The target was the small ribosomal subunit protein bS6 from Bacteria candidate phyla, possibly a single domain of it: MIMKKYELTILFAKDNKEAESATTAILKGLGVKKIKSNSWGVKPLAYPIKKHTEALYIYFEFEADPKTAKELGLKLKLQENIIRSLLVIAE

The starting binder was a nanobody of 116 residues: QVQLQESGGGLVQAGGSLRLSCVASGRVFSLNWRVWFRQAPGKERKFVAAIIRGAPFYAESVKGRFTISRDNAKNTVHLQMNSLKPEDTAVYYCHSVSEEEGRAYWGKGTQVTVSS

Backbone model:
Amino acid sequence: MIMKKYELTILFAKDNKEAESATTAILKGLGVKKIKSNSWGVKPLAYPIKKHTEALYIYFEFEADPKTAKELGLKLKLQENIIRSLLVIAE
Amino acid sequence: QVQLQESGGGLVQAGGSLRLSCVASGRVFSLNWRVWFRQAPGKERKFVAAIIRGAPFYAESVKGRFTISRDNAKNTVHLQMNSLKPEDTAVYYCHSVSEEEGRAYWGKGTQVTVSS
């Protein structure tokens, strides 16, 4: 098992109060390790995305093997409440 | 592949100013997110400021005092820090993300110490 460090930034609708806990539950359900999260709060967007002019930015750091990270990416694509997500490998 | 180098840290008295710089070098110049974090001794790393696709964002604790800017010609991002307070004392880290590569990069950090 080869563990890598990942960063995940998710943009949610500004009033989504359950966004952080729901995403943390997905990470835990996949067996992801060393989860750290930080809400950056509601921020204006440079341009509207799906008619939103603001988004709730939530930032995660965690460790996972690449297979688990790929599975996370697929699960996030199914989440209708996500305006945008970006999953990157950290170095 | 991409290397980030911070500069401009140091010791300054409360109320003073410092200007941090972060130069990106290497083969990749499509850094879509340019971010500053800071880490005080014994604390977790915290968001300070970012430029994401040209839009600046600030943590509430620094809003109005810090200004982030980007010089794309020099692959450099700056953090102008005014009205510094002792609670701003931390190691400041440059962080950048390439969406195209799916990769994030971190600098080694620069110490900022604000004395009362």

The site comprised a face of the target's β-strands, including E7, T9, N38, W40, K43, P44, Y57, Y59, E61, R84 and L86 to A90, together with the loop residues L45, A46, Y47 and E91. Numbering is sequential along each chain and follows no antibody scheme. All structures and effects described here came from computational prediction, and none was measured. Each design was made from, and compared with, the running best. At first this was the starting nanobody, which could not be placed reliably on the target.

Design 1 combined G102N and A104G in the binder's CDR3 and was predicted to bind worse. The pair moved a flexible glycine two places along the loop and added a polar amide. Neither parent nor variant had a dependable placement, so no contact could account for the difference.

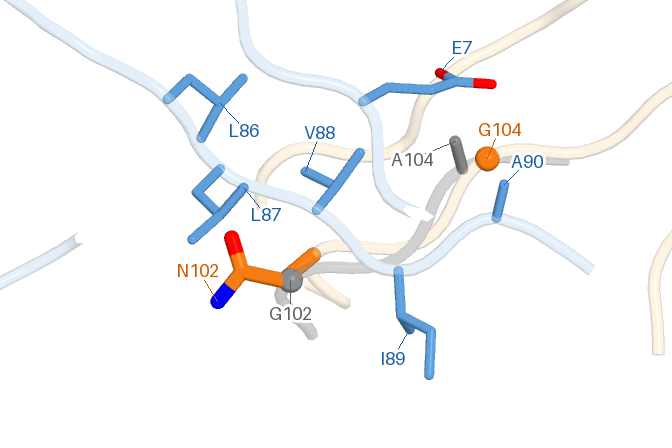
G102N and A104G near target E7 and L86 to A90, with old side chains in gray, new ones in orange and target residues in blue. Throughout, dashed lines are the polar contacts of just the one model drawn; the text follows the consensus of the predictions, so the two can differ.

With A55R in CDR2, design 2 was expected to be a weaker binder. A methyl group gave way to a long, positively charged side chain, but the complex remained too uncertain to assign partners to either.

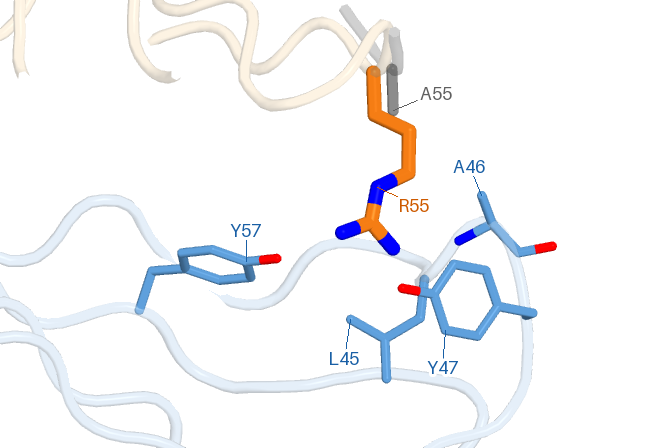
A55R with target L45, A46, Y47 and Y57.

Design 3 carried A104K and was predicted to bind worse than the starting nanobody. The added length and charge in CDR3 left the binding mode unresolved.

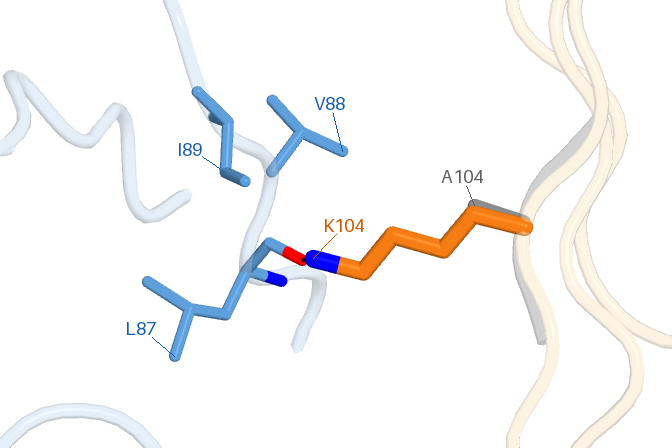
A104K with target L87, V88 and I89, the old binder laid onto the new pose.

R103V and A104V together made design 4, for which weaker binding was predicted. The two valines removed a charge and made this stretch of CDR3 more hydrophobic, without yielding an interpretable interface.

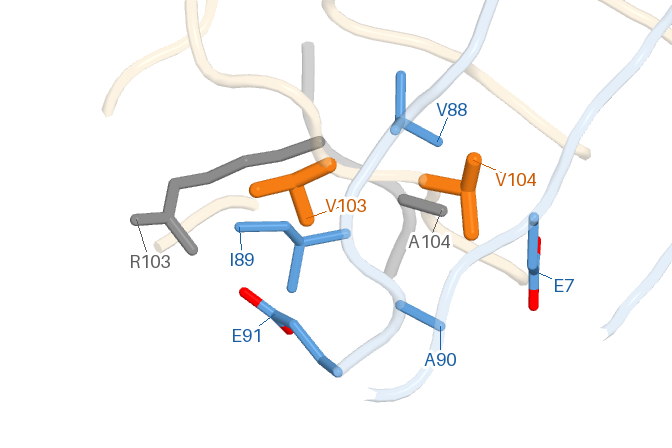
R103V and A104V with target E7 and V88 to E91.

The CDR2 substitution I52L, in design 5, was expected to give a weaker binder. It only shifted the branch point of a hydrophobic side chain, and with no trustworthy structure the cause was unclear. The starting sequence remained the running best.

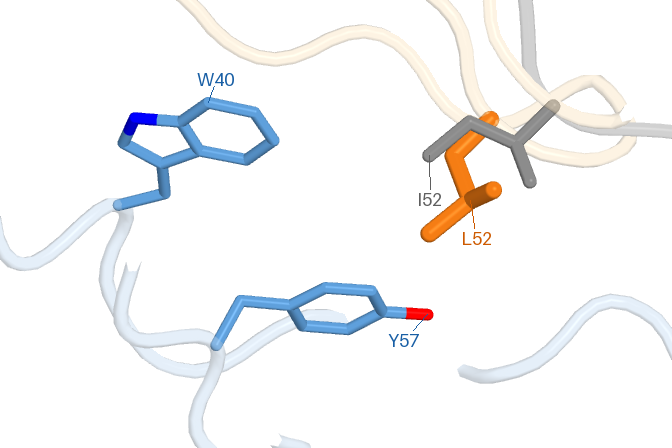
I52L with target W40 and Y57.

Design 6 introduced F57I in CDR2 and was predicted to bind far better. The nanobody now took up a well-defined position, with its I57 lying against target K43. A lysine's hydrocarbon stem can offer a nonpolar surface, and the compact isoleucine may have fitted there more easily than an aromatic ring, although the old ring's contacts were unknown. F57I was carried forward.

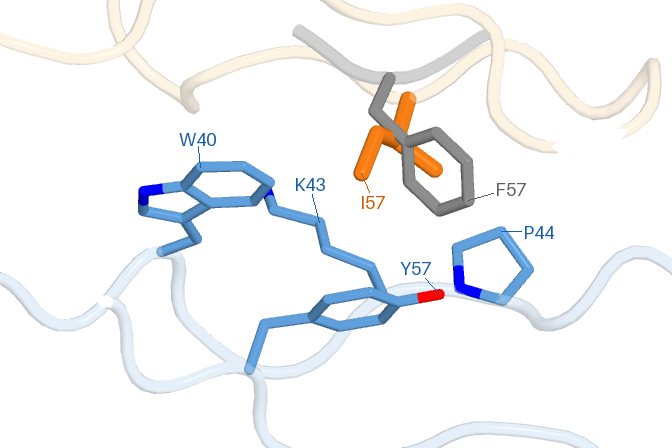
F57I with target W40, K43, P44 and Y57.

In design 7, G102D was expected to make a much weaker binder. The backbone of binder G102 had been hydrogen-bonded to that of target I89, and with aspartate the complex was no longer well defined. Another negative charge may have been unwelcome directly after the binder's E99, E100 and E101, and near a strand ending in target E91.

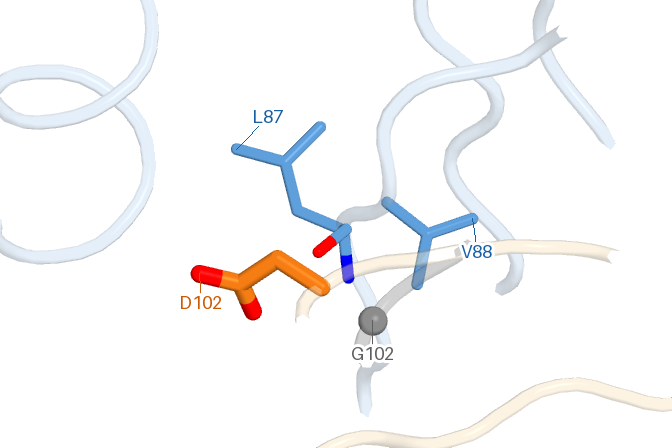
G102D with target L87 and V88.

Design 8 revisited A55R, now alongside I57, and was predicted to bind far better. Binder A55 had rested on target A46, whereas the arginine lay across both P44 and A46, probably using its long stem to cover more of the surface. Nearby, the binder's framework residue E60 gained a salt bridge to target K43. The contrast with design 2 suggested that the arginine helped only once I57 had settled CDR2 against the target. This design became the running best.

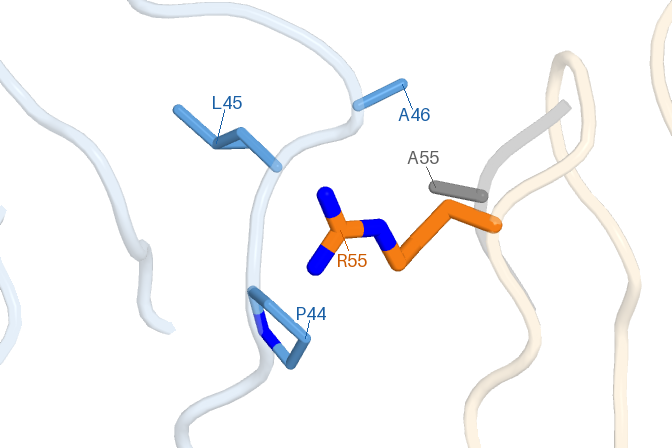
A55R with target P44, L45 and A46.

For design 9, with G102N and R103F, the prediction was much weaker binding. Binder N102 kept the backbone hydrogen bond to target I89, and F103 touched E91 as well as I89, where the arginine had rested. The CDR2 contacts also shifted. Binder R55 left target A46 for L45 and formed hydrogen bonds to the target's P44 backbone and Y57, while binder I57 lost its contact with target P44 and the salt bridge from binder E60 to target K43 broke. These losses may have outweighed the gains, but neither substitution could be blamed individually.

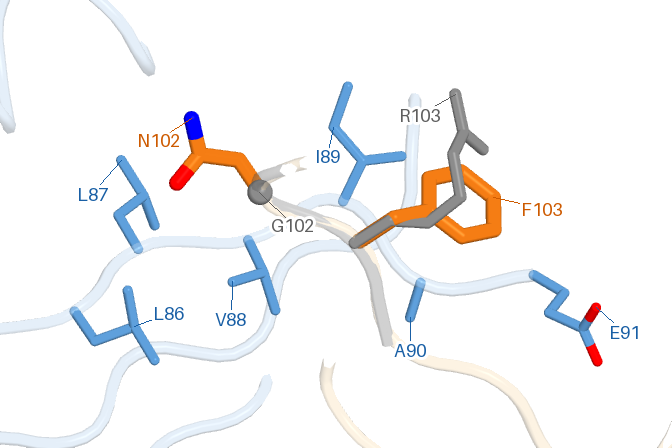
G102N and R103F with target L86 to E91.

H95F, at the base of CDR3, gave design 10, which was expected to be a far weaker binder. The histidine had both lain against target E7 and hydrogen-bonded to it, and the variant could not be placed with confidence. Phenylalanine retains a flat ring but offers nothing to a carboxylate as a conventional hydrogen-bond donor, so the polar character of histidine was probably important.

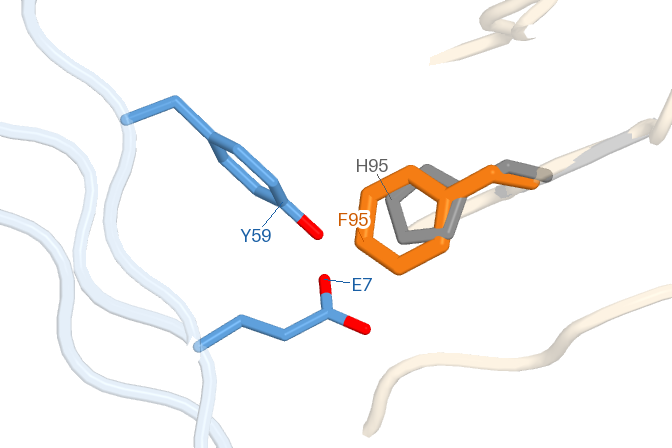
H95F with target E7 and Y59, the variant laid onto the earlier design's pose.

Design 11 paired W33M in CDR1 with R103F and was predicted to bind far worse. Binder W33 had spanned target T9, W40 and L86, and R103 had rested on target I89. The variant had no settled binding mode. A thin, flexible methionine would be a poor replacement for an indole covering several strands, although the change at 103 could also have contributed.

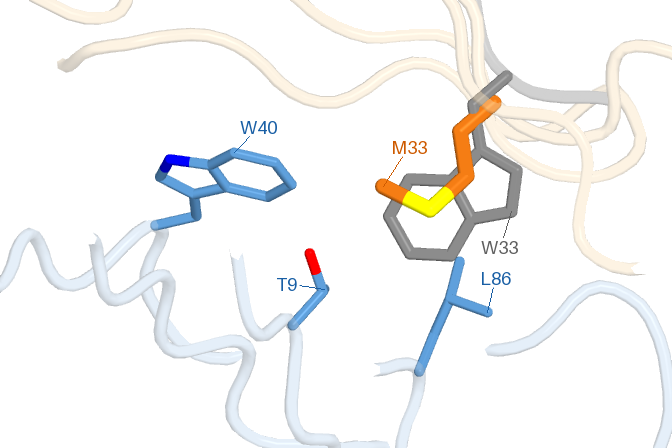
W33M with target T9, W40 and L86.

With G102I, design 12 was expected to be a much weaker binder. The arrangement in which binder G102 bonded to the target I89 backbone gave way to an uncertain one. Isoleucine branches right beside the backbone and may have restricted the shape of CDR3, but no contact showed this directly.

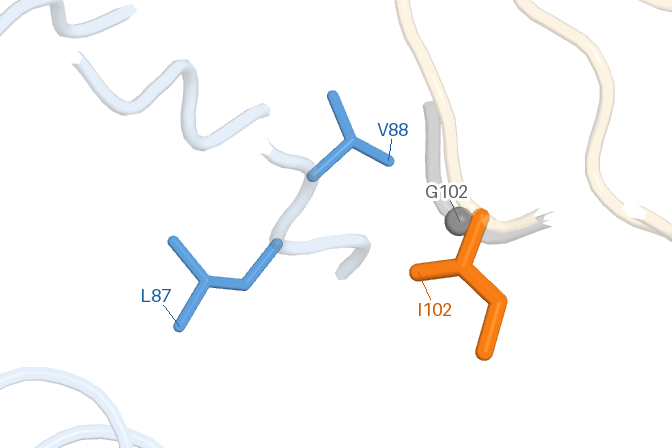
G102I with target L87 and V88.

Design 13 placed leucine at the same position, G102L, and was predicted to bind about as well as the running best. The backbone hydrogen bond to target I89 survived, and the side chain added no notable contact. Glycine therefore appeared dispensable, and bulk alone could not explain the isoleucine result, since leucine is the same size but branches farther out. The substitution was not retained.

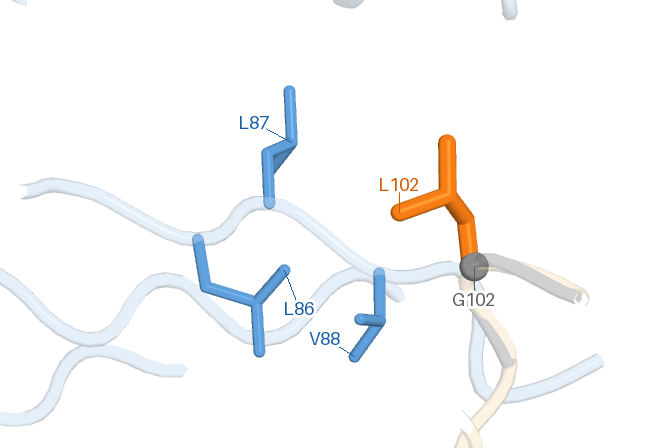
G102L with target L86, L87 and V88.

The CDR3 substitution V97W left design 14 with far weaker predicted binding. Binder V97 had only grazed target L86 and V88, yet enlarging it cost the complex its defined geometry. Light contact apparently did not mean that there was room for a tryptophan.

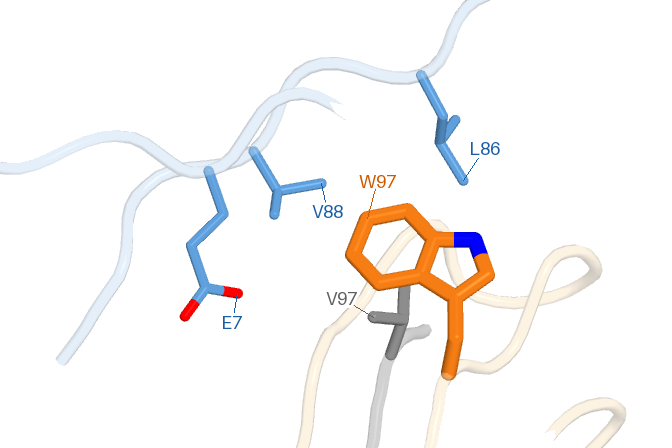
V97W with target E7, L86 and V88.

Design 15 contained A104H and was predicted to bind much worse. Binder A104 had made a backbone hydrogen bond to target I89 while its methyl group sat against A90. No reliable complex emerged with histidine, whose ring may have been too large to let the two backbones stay close.

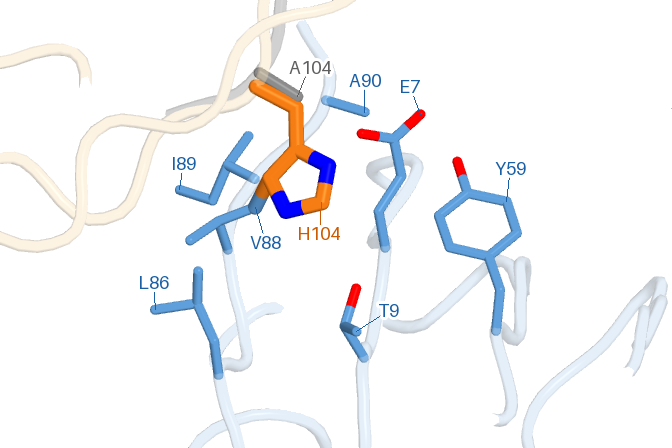
A104H with target E7, T9, Y59, L86 and V88 to A90.

R55S and R103Y were combined in design 16, which was expected to be a far weaker binder. Serine barely reached target P44 and A46, which binder R55 had covered, and the tyrosine only brushed target V88 and I89. Binder I57 again lost target P44, and binder E60 lost its salt bridge to target K43. The interface seemed to have loosened at both CDR2 and CDR3, so the effect could not be divided between the substitutions.

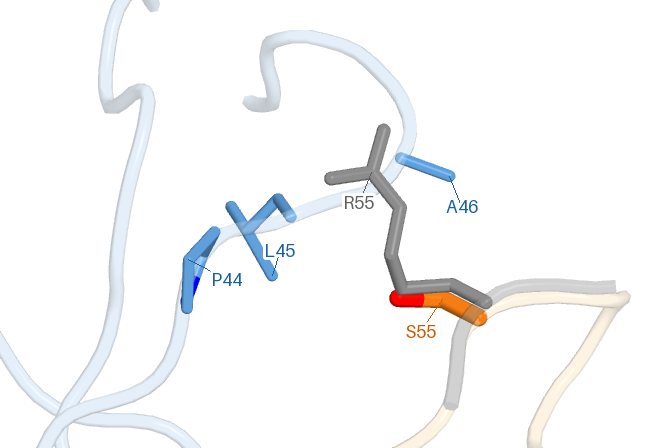
R55S with target P44, L45 and A46.

Design 17 brought together R53Y in CDR2 and G102K in CDR3, and was expected to be a stronger binder. Binder R53 had been close to target R84, an unfavorable pairing of positive charges. Tyrosine removed that pairing and lay against target Y47, while binder K102 preserved the backbone hydrogen bond to target I89. The change at 53 offered the more visible explanation, but neither substitution was tested alone. Both entered the running best.

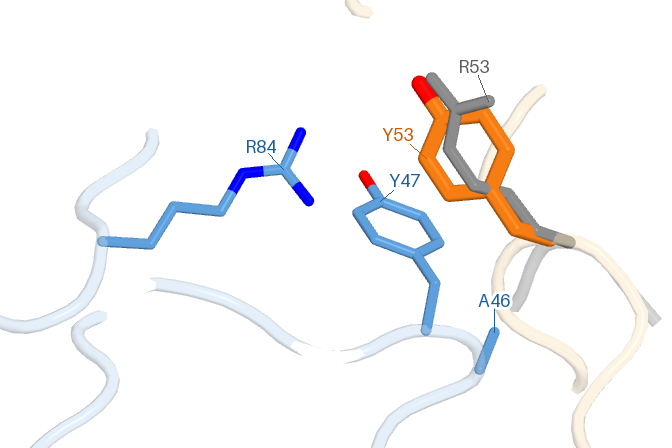
R53Y with target A46, Y47 and R84.

Design 18, with Y53F and R103F, was predicted to bind worse. Without the hydroxyl, the ring at binder position 53 no longer lay on target Y47 and only skimmed A46 and R84. Binder F103 again contacted target I89 and E91, where an uncharged ring could not complement the acid as arginine might. Either change could have been responsible.

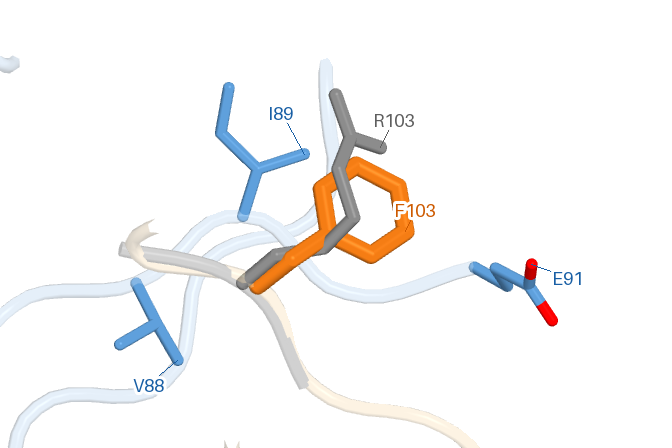
R103F with target V88, I89 and E91.

In design 19, W33N and Y58L were expected to produce a much weaker binder. Binder W33 had covered target T9, W40 and L86, and binder Y58 in CDR2 had shared a hydrogen bond with target K43 through the backbone. The variant's position on the target was uncertain. Leucine could in principle keep a backbone bond, whereas a small, polar asparagine could hardly replace the indole surface. This pointed toward position 33 without isolating it.

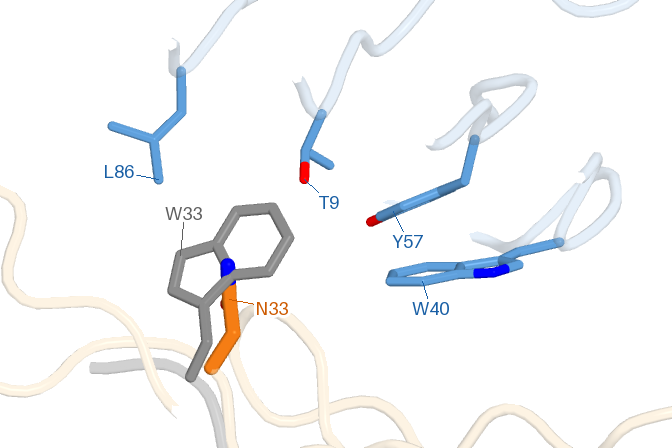
W33N with target T9, W40, Y57 and L86.

The best overall was design 17, which carried R53Y, A55R, F57I and G102K. It had a confidently modelled interface and was predicted to bind far better than the starting nanobody.

Its sequence was: QVQLQESGGGLVQAGGSLRLSCVASGRVFSLNWRVWFRQAPGKERKFVAAIIYGRPIYAESVKGRFTISRDNAKNTVHLQMNSLKPEDTAVYYCHSVSEEEKRAYWGKGTQVTVSS

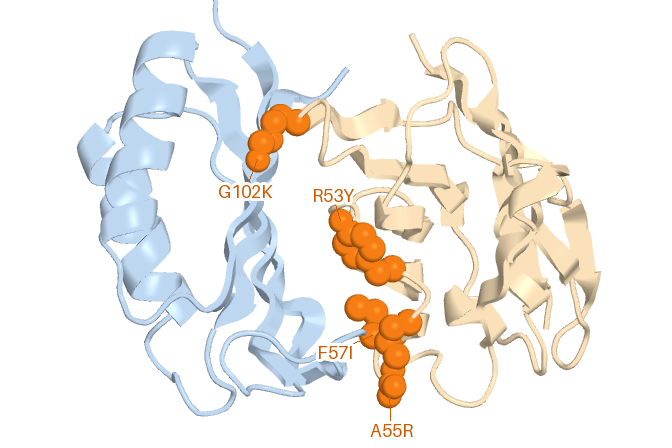
The whole final complex, with the target in pale blue, the binder in pale orange and the side chains that differ from the start as orange spheres.

Taken together, the predictions favored a binder that covered the target's strand face and held it on both sides. In CDR2, they favored a compact hydrophobic isoleucine at 57, which in the best design touched target W40, K43, P44 and Y57, and with it a long arginine at 55 across target P44, L45 and A46. Tyrosine at 53 suited target Y47 and avoided a positive charge beside target R84. Binder I52 rested on target Y57, while binder Y58 and E60 held target K43.

On the strand face, the models favored a broad aromatic at binder position 33 over target T9, W40 and L86, and hydrogen-bonding rings, binder H95 and W106, at target E7. Other modelled contacts, never varied, were salt bridges from binder R45 and E99 to target E61 and R84, respectively, and packing of binder F37 and F47 on target Y59 and W40, respectively.

In CDR3, the predictions favored backbone pairing of binder positions 102 and 104 with target I89, with glycine, leucine or lysine at 102, arginine at 103 and a small alanine at 104. Every replacement of binder W33 or R103 came with weaker predicted binding, though always alongside another substitution. The clearest things to avoid, by these predictions, were aspartate or isoleucine at binder position 102, a nonpolar ring at 95, and bulky rings at 97 or 104.